Student: A tyrosine sits in a loop between a helix and a strand of this target, a DNA-binding transcriptional regulator from Gammaproteobacteria. What does an antibody Fv need to bind around it?

The target: MDIFISKKMRNFILLAQTNNIARAAEKIHMTASPFGKSIAALEEQIGYTLFTRKDNNISLNKAGQELYQKLFPVYQRLSAIDNEIHNSGRRSREIG

The starting Fv: VH: EVQLVQSGAEVKKPGESLKISCKGSGYTFAVLTIGWVRQMPGKGLEWMGYIRLIFDVTRYSEKFKVQVTISADKSISTAYLQWSSLKASDTAMYYCARDMDFRKGEGGMDVWGQGTLVTVSS VL: DIVMTQTPLSLSVTPGQPASISCRSSQSVVNYYGINELHWYLQKPGQSPQLLIYEASNRASGVPDRFSGSGSGTDFTLKISRVEAEDVGVYYCMQDEEYPDTFGQGTKVEIK

Predicted starting complex, target first:
Amino acid sequence: MDIFISKKMRNFILLAQTNNIARAAEKIHMTASPFGKSIAALEEQIGYTLFTRKDNNISLNKAGQELYQKLFPVYQRLSAIDNEIHNSGRRSREIG
Amino acid sequence: EVQLVQSGAEVKKPGESLKISCKGSGYTFAVLTIGWVRQMPGKGLEWMGYIRLIFDVTRYSEKFKVQVTISADKSISTAYLQWSSLKASDTAMYYCARDMDFRKGEGGMDVWGQGTLVTVSS
Amino acid sequence: DIVMTQTPLSLSVTPGQPASISCRSSQSVVNYYGINELHWYLQKPGQSPQLLIYEASNRASGVPDRFSGSGSGTDFTLKISRVEAEDVGVYYCMQDEEYPDTFGQGTKVEIK
């Protein structure tokens, strides 16, 4: 479970990387419908669509590519911090 | 009503720098996408690039990527198009226009500036 | 880049007669939600471009009913049911589905 990564950020990154709602949802043990609703909710909040259809796949559109370029480095840093906290907590309990 | 007001016509010499402006009013400027379009004398419209203000991201057509800089100052609701060294081939009319995908039912560039004529004598 | 091809490039119309302009994209301009990201602009002599039709078929505010857009995917049409003197100018189609945005070459409409 990610401590600092919002559900909408995680789901956006997963869909951007998999290009498939069902595959993205599977990676976090969700069904496609609630996953797709999460993406739609994000788009509504931002006021921009983020994905387009290309060659029968779902891919980032212009706004989505821009958002991904800004969010992915932050996502990576937050994931790294989360891993450090879990590893530090696990290491502290093992020592103590 | 949303309006885009551009800076006035410019007459320049090759090698000179130039920064033209596009000032928005009537809406929240910070969530807009402001595009720039060139029209050479007697020619059609050419998309140059845009700034998507909500993400603070600029994109350029490959043709213009190294020739101009697109920027904005949100505090005064103004977008800019800038050359570091003008060429005679930069002589053209330059339009700014807003493009906003907000609300999903509005597309395209629905508000255009009046244009800035840039003349670069060779 | 998506190439937008307009036909005809020039059109001379008797007042009151219909006009039709075709725009073809080199690939589909349909977004994830099934919306055609294809727009039509009119540039009247000496004026800035103005939006006529957005998303293939929706008239922009203030655009008369004689203007209509149709088409889907790669083939689009702008129709003027009865051309009036104020409709003179250059008509452009434009796609903004995929980077970079691209315009058609323009279609000049004149009154005979």
């Amino acid at each position: 479970m990610d401590i600092f990564i919002s559900k909408k950020m995680r789901n956006f990154i997963l869909l951007a990387q998999t290009n498939n709602i069902a595959r993205a949802a599977e990676k976090i043990h969700m069904t496609a419908s609630p996953f797709g609703k999460s993406i739609a909710a994000l788009e509504e909040q931002i006021g921009y669509t983020l994905f387009t259809r290309k060659d029968n796949n779902i891919s980032l559109n212009k706004a989505g590519q821009e958002l991904y370029q800004k969010l992915f480095p932050v996502y990576q840093r937050l994931s790294a911090i989360d891993n450090e906290i879990h590893n530090s907590g696990r290491r502290s309990r093992e020592i103590g | 009503e949303v309006q885009l007001v551009q800076s006035g016509a410019e007459v320049k010499k090759p090698g000179e720098s130039l920064k033209i402006s596009c000032k928005g009013s009537g809406y929240t400027f910070a969530v807009l996408t402001i595009g720039w379009v060139r029209q050479m004398p007697g020619k059609g419209l050419e998309w140059m690039g845009y700034i998507r203000l909500i993400f603070d991201v600029t994109r350029y057509s490959e043709k213009f990527k190294v020739q101009v800089t697109i920027s904005a100052d949100k505090s005064i609701s103004t977008a800019y198009l800038q050359w570091s060294s003008l060429k005679a081939s930069d002589t053209a009319m330059y339009y700014c226009a807003r493009d906003m995908d907000f609300r999903k039912g509005e597309g395209g560039m629905d508000v255009w500036g009046q244009g800035t004529l840039v003349t670069v004598s060779s | 880049d998506i190439v937008m091809t307009q036909t005809p490039l020039s059109l001379s119309v008797t007042p009151g007669q219909p006009a039709s302009i075709s725009c073809r994209s080199s690939q589909s301009v349909v977004n994830y939600y099934g919306i055609n990201e294809l727009h039509w602009y009119l540039q009247k002599p000496g004026q800035s471009p103005q939006l006529l039709i957005y998303e293939a078929s929706n008239r922009a505010s203030g655009v008369p009913d004689r203007f209509s857009g149709s088409g889907s995917g790669t083939d689009f049409t702008l129709k003027i049911s009865r051309v009036e003197a104020e409709d003179v100018g250059v008509y452009y189609c434009m796609q903004d589905e995929e980077y970079p945005d691209t315009f058609g070459q323009g279609t000049k409409v004149e009154i005979k």

Tutor: Every structure and binding effect here is computed, and none is measured. H: and L: mark the antibody's heavy and light chains, each numbered sequentially; target residues have no prefix. We compare each mutant with the reference, the best design so far.

Student: The start has no reliable pose, so its contacts are unknown. What about lysine in place of H:Arg52, alanine in place of L:Asn31 and lysine in place of L:Tyr33?

Tutor: These CDR-H2 and CDR-L1 mutations are together expected to reduce affinity. The pose remains uncertain, so no contact explains why.

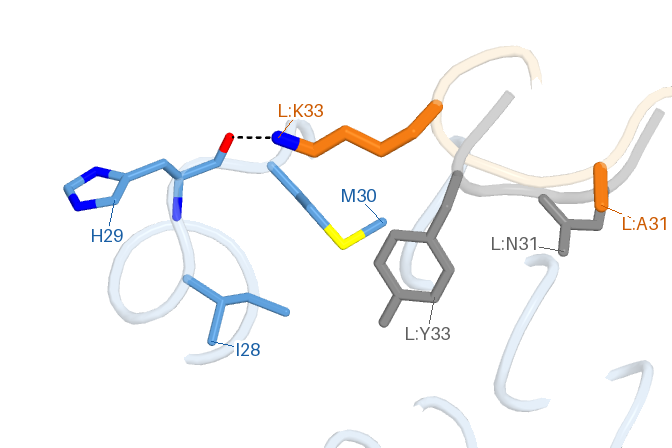
Lysine at L:33 and alanine at L:31 with target Ile28, His29 and Met30; old side chains are gray, new ones orange and target residues blue. Here and below, any dashes link polar atoms that lie close in one sampled model; the text counts only contacts that most of the models share.

Student: And lysine in place of H:Val57, in CDR-H2?

Tutor: That too is expected to reduce affinity, again without a dependable pose to interpret.

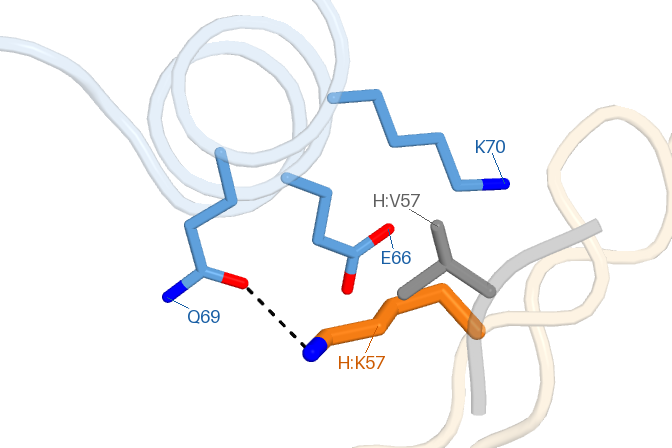
Lysine at H:57 with target Glu66, Gln69 and Lys70.

Student: Tyrosine in place of H:Ile54, in the same loop?

Tutor: Predicted affinity falls. The antibody's placement is still unresolved, and the start remains the reference.

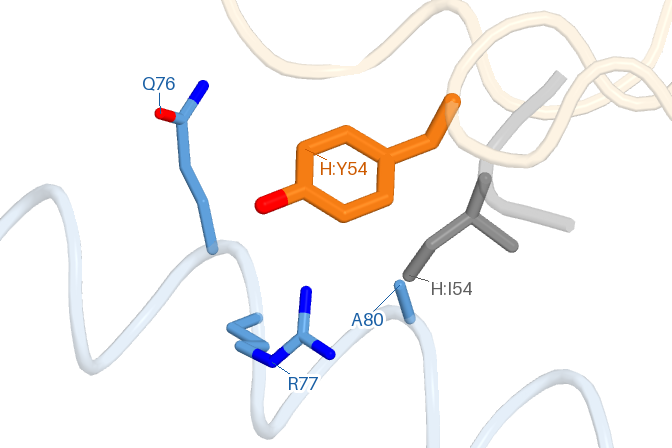
Tyrosine at H:54 with target Gln76, Arg77 and Ala80.

Student: What about asparagine in place of H:Phe102, in CDR-H3?

Tutor: It is expected to enhance affinity greatly, and this mutant becomes the reference. A well-defined pose appears. H:Asn102 uses its backbone to hydrogen-bond with both the backbone and side chain of Thr49. It also rests against Ala63 and bonds to that residue's backbone. Probably the phenyl ring is too bulky to let the main chains come so close.

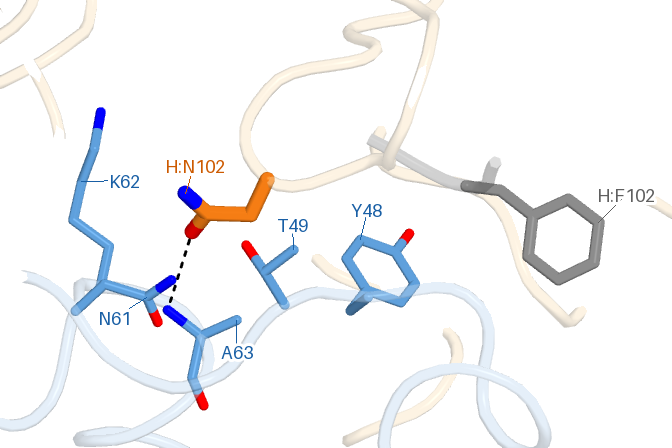
Asparagine at H:102 with target Tyr48, Thr49 and Ala63.

Student: In that pose H:Val57 lies against Glu66 and Lys70. What does tyrosine in its place do?

Tutor: Expected affinity is about the same, so valine stays. Tyrosine keeps those contacts and hydrogen-bonds to Gln69, and the H:Asp56 backbone bonds to Lys70, but H:Arg103 loses its bond to Gly47. The gains and the loss may cancel.

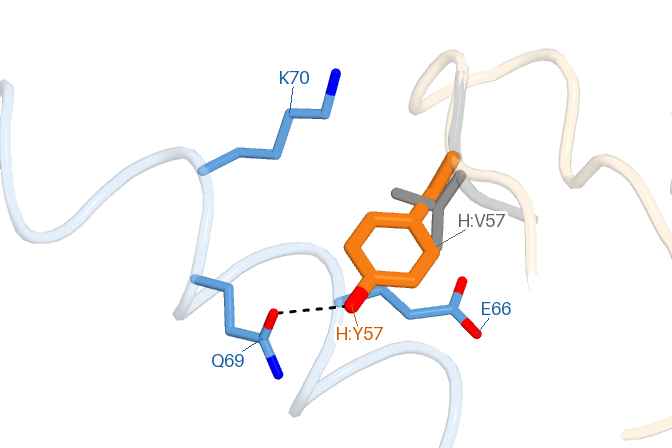
Tyrosine at H:57 with target Glu66, Gln69 and Lys70.

Student: Consider tryptophan in place of H:Leu32, histidine in place of H:Phe55 and tyrosine in place of H:Asn102. The leucine grazes Tyr48, the phenylalanine nestles against Ile46, Ala63 and Leu67, and the asparagine holds Thr49 and Ala63.

Tutor: The combination is expected to reduce affinity sharply, and the pose becomes unreliable. An aromatic ring back at H:102 is a plausible culprit, though a more polar residue on the hydrophobic patch, or the bulky tryptophan, could contribute.

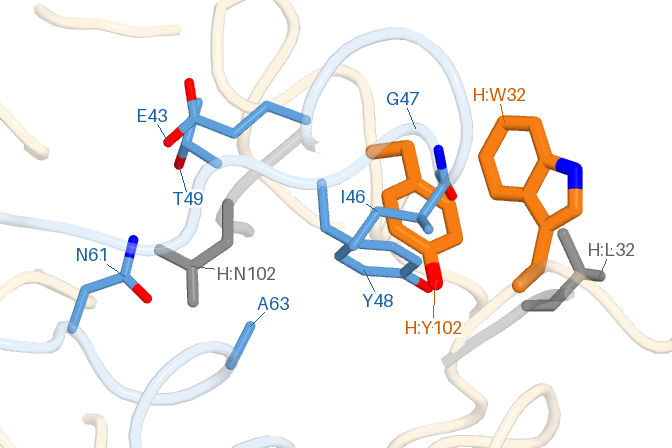
Tyrosine at H:102 and tryptophan at H:32 with target Ile46, Tyr48, Thr49 and Ala63.

Student: In CDR-H1, H:Val31 bonds to Tyr48 through its own backbone. What about arginine in its place?

Tutor: Arginine is expected to enhance affinity and is carried forward. It keeps that bond and adds hydrogen bonds to the backbones of Gln45 and Ile46. Its long, positive side chain likely suits the carbonyls exposed at the end of that helix.

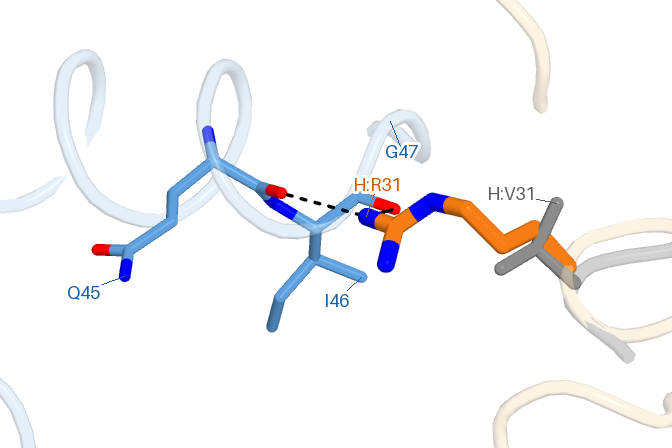
Arginine at H:31 with target Gln45, Ile46 and Gly47.

Student: Asparagine in place of L:Tyr32, which leans on Arg53 from CDR-L1?

Tutor: Predicted affinity hardly moves, and the reference stands. Asparagine lies along Thr52, Arg53 and Lys54, suggesting that this strand does not need a ring beside it.

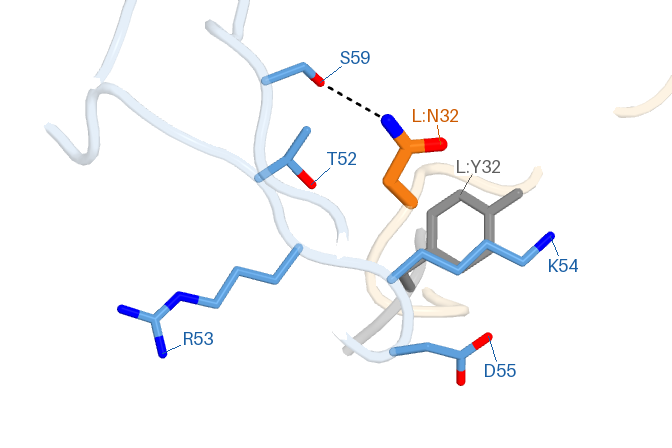
Asparagine at L:32 with target Thr52, Arg53 and Lys54.

Student: And asparagine in place of L:Tyr33, which only brushes Phe51?

Tutor: This one is expected to reduce affinity. Asparagine scarcely reaches Arg53. Meanwhile CDR-H3 gains packing on Tyr48 and Thr49 but loses its bonds to Ala63 and Gly47, so the cost may be indirect.

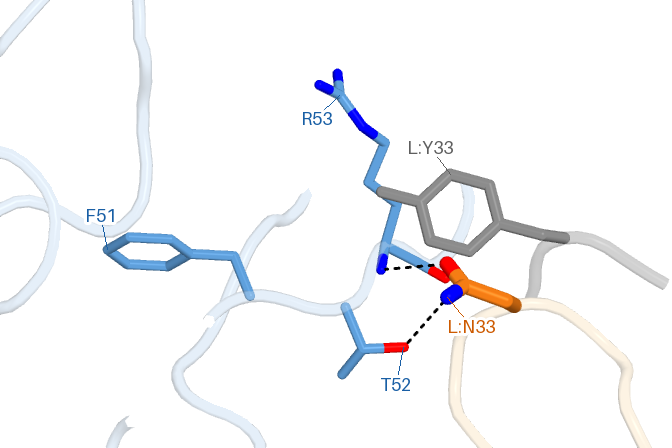
Asparagine at L:33 with target Phe51, Thr52 and Arg53.

Student: Suppose we have glycine in place of L:Tyr32, aspartate in place of L:Tyr33 and tyrosine in place of L:Asp101, a CDR-L3 residue salt-bridged to Lys62.

Tutor: Together they are expected to enhance affinity, and all three enter the reference. L:Gly32 skims the strand, while L:Asp33 sits against Thr52 and bonds to the Arg53 backbone. L:Tyr101 trades the salt bridge for packing against Lys62, which gains a bond from the L:Glu97 backbone. A less bulky CDR-L1 may fit the strand better, but no single mutation can take the credit.

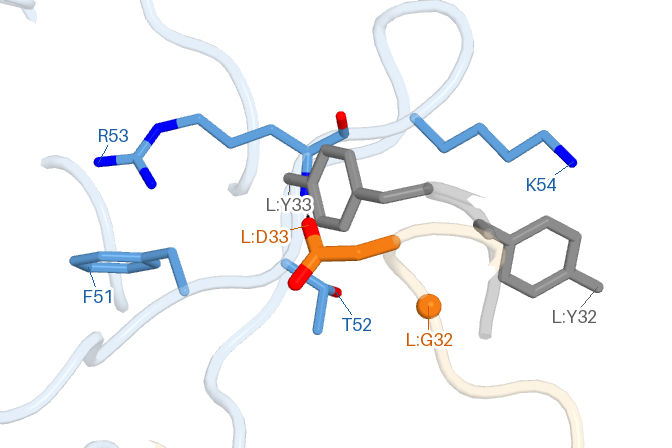
Glycine at L:32 and aspartate at L:33 with target Phe51 through Lys54.

Student: What of glutamine in place of H:Leu32, proline in place of H:Ile54 and glutamate in place of H:Asp56? The isoleucine presses on Ile46 and Tyr48; the leucine just reaches Tyr48, and the aspartate Lys70.

Tutor: The prediction is reduced affinity. Glutamine and proline only graze Tyr48, and glutamate finds no lasting partner. The H:Leu53 backbone gains a bond to Tyr48, but H:Arg31, H:Thr33 and H:Asp101 each lose a polar contact. Losing isoleucine's hydrophobic packing may be part of the cause.

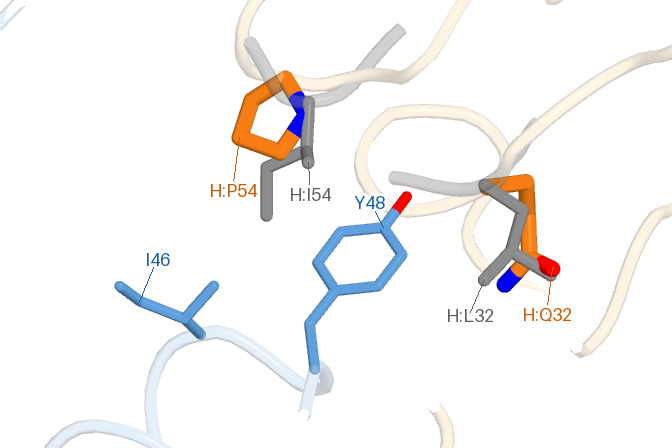
Proline at H:54 and glutamine at H:32 with target Ile46 and Tyr48.

Student: Take glutamine in place of H:Asn102, serine in place of H:Arg103 and aspartate in place of L:Gly32. That arginine bonds to the Gly47 backbone and lies against Tyr48.

Tutor: This mutant is expected to reduce affinity greatly. L:Asp32 forms a salt bridge with Lys54, but glutamine merely rests on Tyr48 and serine hardly meets Thr49. CDR-H3 loses its bonds to Gly47, Thr49, Lys62 and Ala63, which probably outweighs the new charge pair.

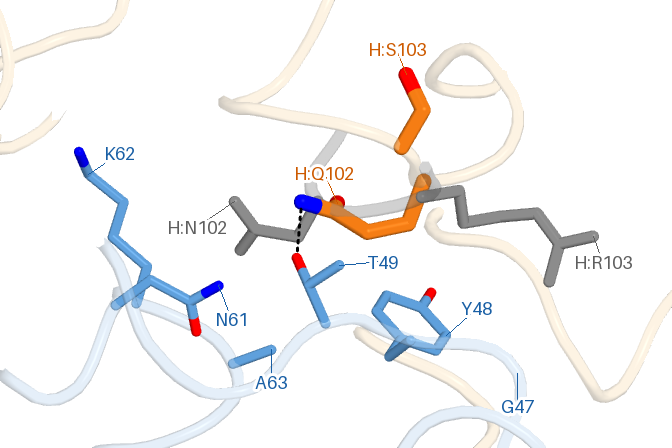
Glutamine at H:102 and serine at H:103 with target Gly47, Tyr48, Thr49 and Ala63.

Student: What about just glycine in place of H:Asn102, the partner of Thr49 and Ala63?

Tutor: Affinity is expected to stay about level, and asparagine is retained. Glycine keeps the backbone pairing with Thr49, although the Ala63 contacts and the salt bridge from H:Asp101 to Lys62 disappear. This suggests that the position mainly needs a residue small enough to allow that pairing.

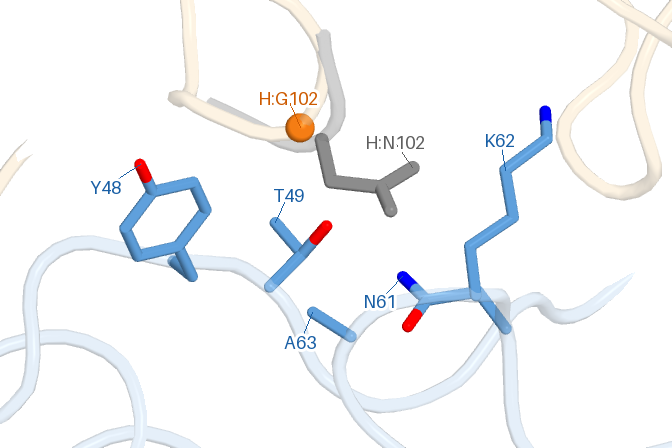
Glycine at H:102 with target Tyr48, Thr49 and Ala63.

Student: H:Thr33, in CDR-H1, bonds to Tyr48 through both backbone and side chain. How does asparagine fare in its place?

Tutor: It is expected to reduce affinity. The side chain still bonds to Tyr48, but the backbone no longer does. Threonine's shorter reach may provide the spacing for both.

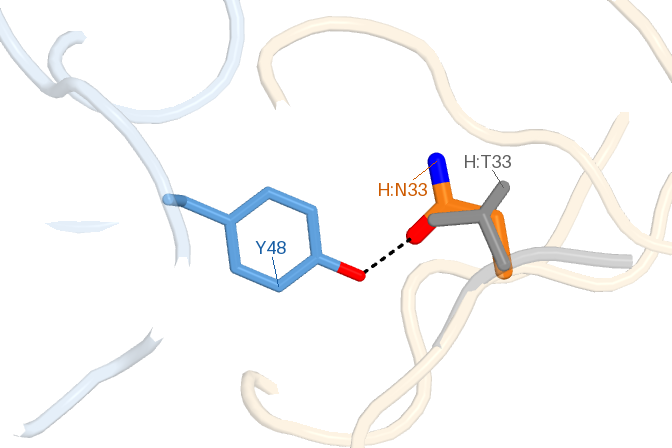
Asparagine at H:33 with target Tyr48.

Student: Proline in place of H:Asp101, the CDR-H3 partner of Lys62?

Tutor: Computed affinity drops. The salt bridge goes, and neighboring H:Asn102 lets go of Ala63. Since glycine at H:102 tolerates similar losses, contacts alone do not explain this; proline may constrain the loop unfavorably.

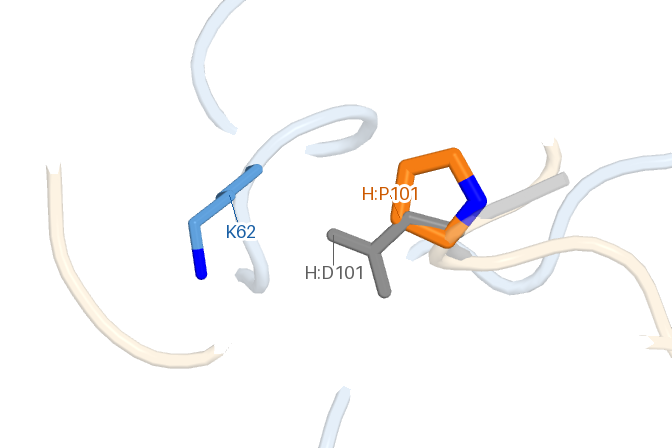
Proline at H:101 with target Lys62.

Student: Isoleucine in place of L:Gly32, which lightly meets Thr52, Arg53 and Lys54?

Tutor: That is expected to reduce affinity. Isoleucine contacts only Thr52. Tyrosine and asparagine fare alike here in an earlier background, so size may matter less than branching close to the backbone.

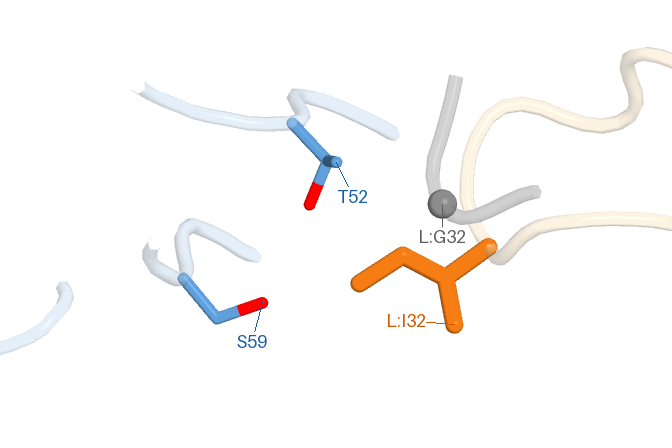
Isoleucine at L:32 with target Thr52 and Ser59.

Student: And tryptophan in place of H:Arg31, phenylalanine in place of H:Ile54 and asparagine in place of L:Tyr101? The arginine bonds to Gln45 and Ile46, the isoleucine covers Ile46 and Tyr48, and the tyrosine flanks Lys62.

Tutor: A large reduction in affinity is expected. Tryptophan lies against Gln45 and Ile46 without arginine's bonds to them, phenylalanine keeps only Ile46, and both L:Asn101 and L:Glu97 lose hold of Lys62. Some new contacts form with Tyr48 and Lys70, apparently without compensating. The blame cannot be divided among the three mutations.

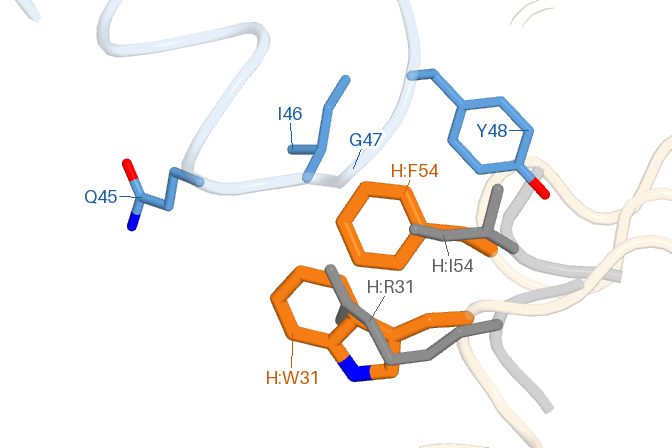
Tryptophan at H:31 and phenylalanine at H:54 with target Gln45 through Tyr48.

Student: Which design comes out best overall?

Tutor: The one carrying H:Arg31, H:Asn102, L:Gly32, L:Asp33 and L:Tyr101. Together these are expected to enhance affinity greatly over the start, and the interface is modelled with confidence.

Its sequence: VH: EVQLVQSGAEVKKPGESLKISCKGSGYTFARLTIGWVRQMPGKGLEWMGYIRLIFDVTRYSEKFKVQVTISADKSISTAYLQWSSLKASDTAMYYCARDMDNRKGEGGMDVWGQGTLVTVSS VL: DIVMTQTPLSLSVTPGQPASISCRSSQSVVNGDGINELHWYLQKPGQSPQLLIYEASNRASGVPDRFSGSGSGTDFTLKISRVEAEDVGVYYCMQDEEYPYTFGQGTKVEIK

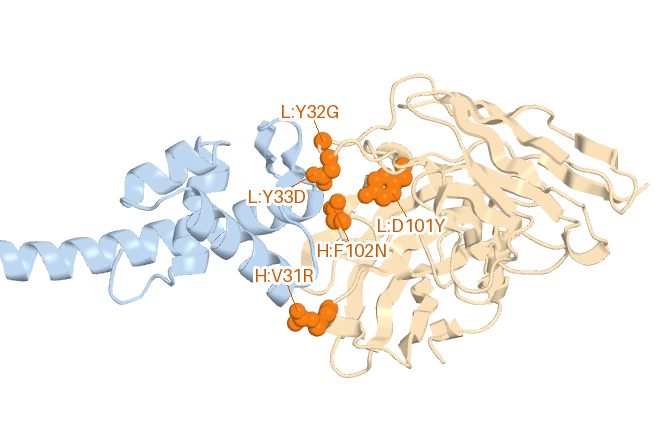
The whole final complex, with the target pale blue, the antibody pale orange and side chains that differ from the start as orange spheres.

Student: So what does this target want from a binder?

Tutor: The predictions favor hydrogen bonds to the exposed backbone around Tyr48. That means a small residue at H:102, asparagine or glycine, to pair with Thr49, and arginine at H:31 for the end of the helix, with H:Arg103 reaching Gly47. Threonine suits H:33, where it holds Tyr48 itself.

In the favored model, hydrophobic H:Ile54 and H:Phe55 cover Ile46 and its surroundings, while H:Tyr50 and H:Arg52 bond to Glu66. Lys62 meets acidic H:Asp101 and the rings of L:Tyr99 and L:Tyr101. The last of these is favored as a set with L:Gly32 and L:Asp33 beside the strand.

The predictions argue against aromatic bulk at H:102, proline at H:101, isoleucine at L:32 and asparagine at H:33 or L:33. Extra contacts at the rim, as with tyrosine at H:57, need not enhance predicted affinity.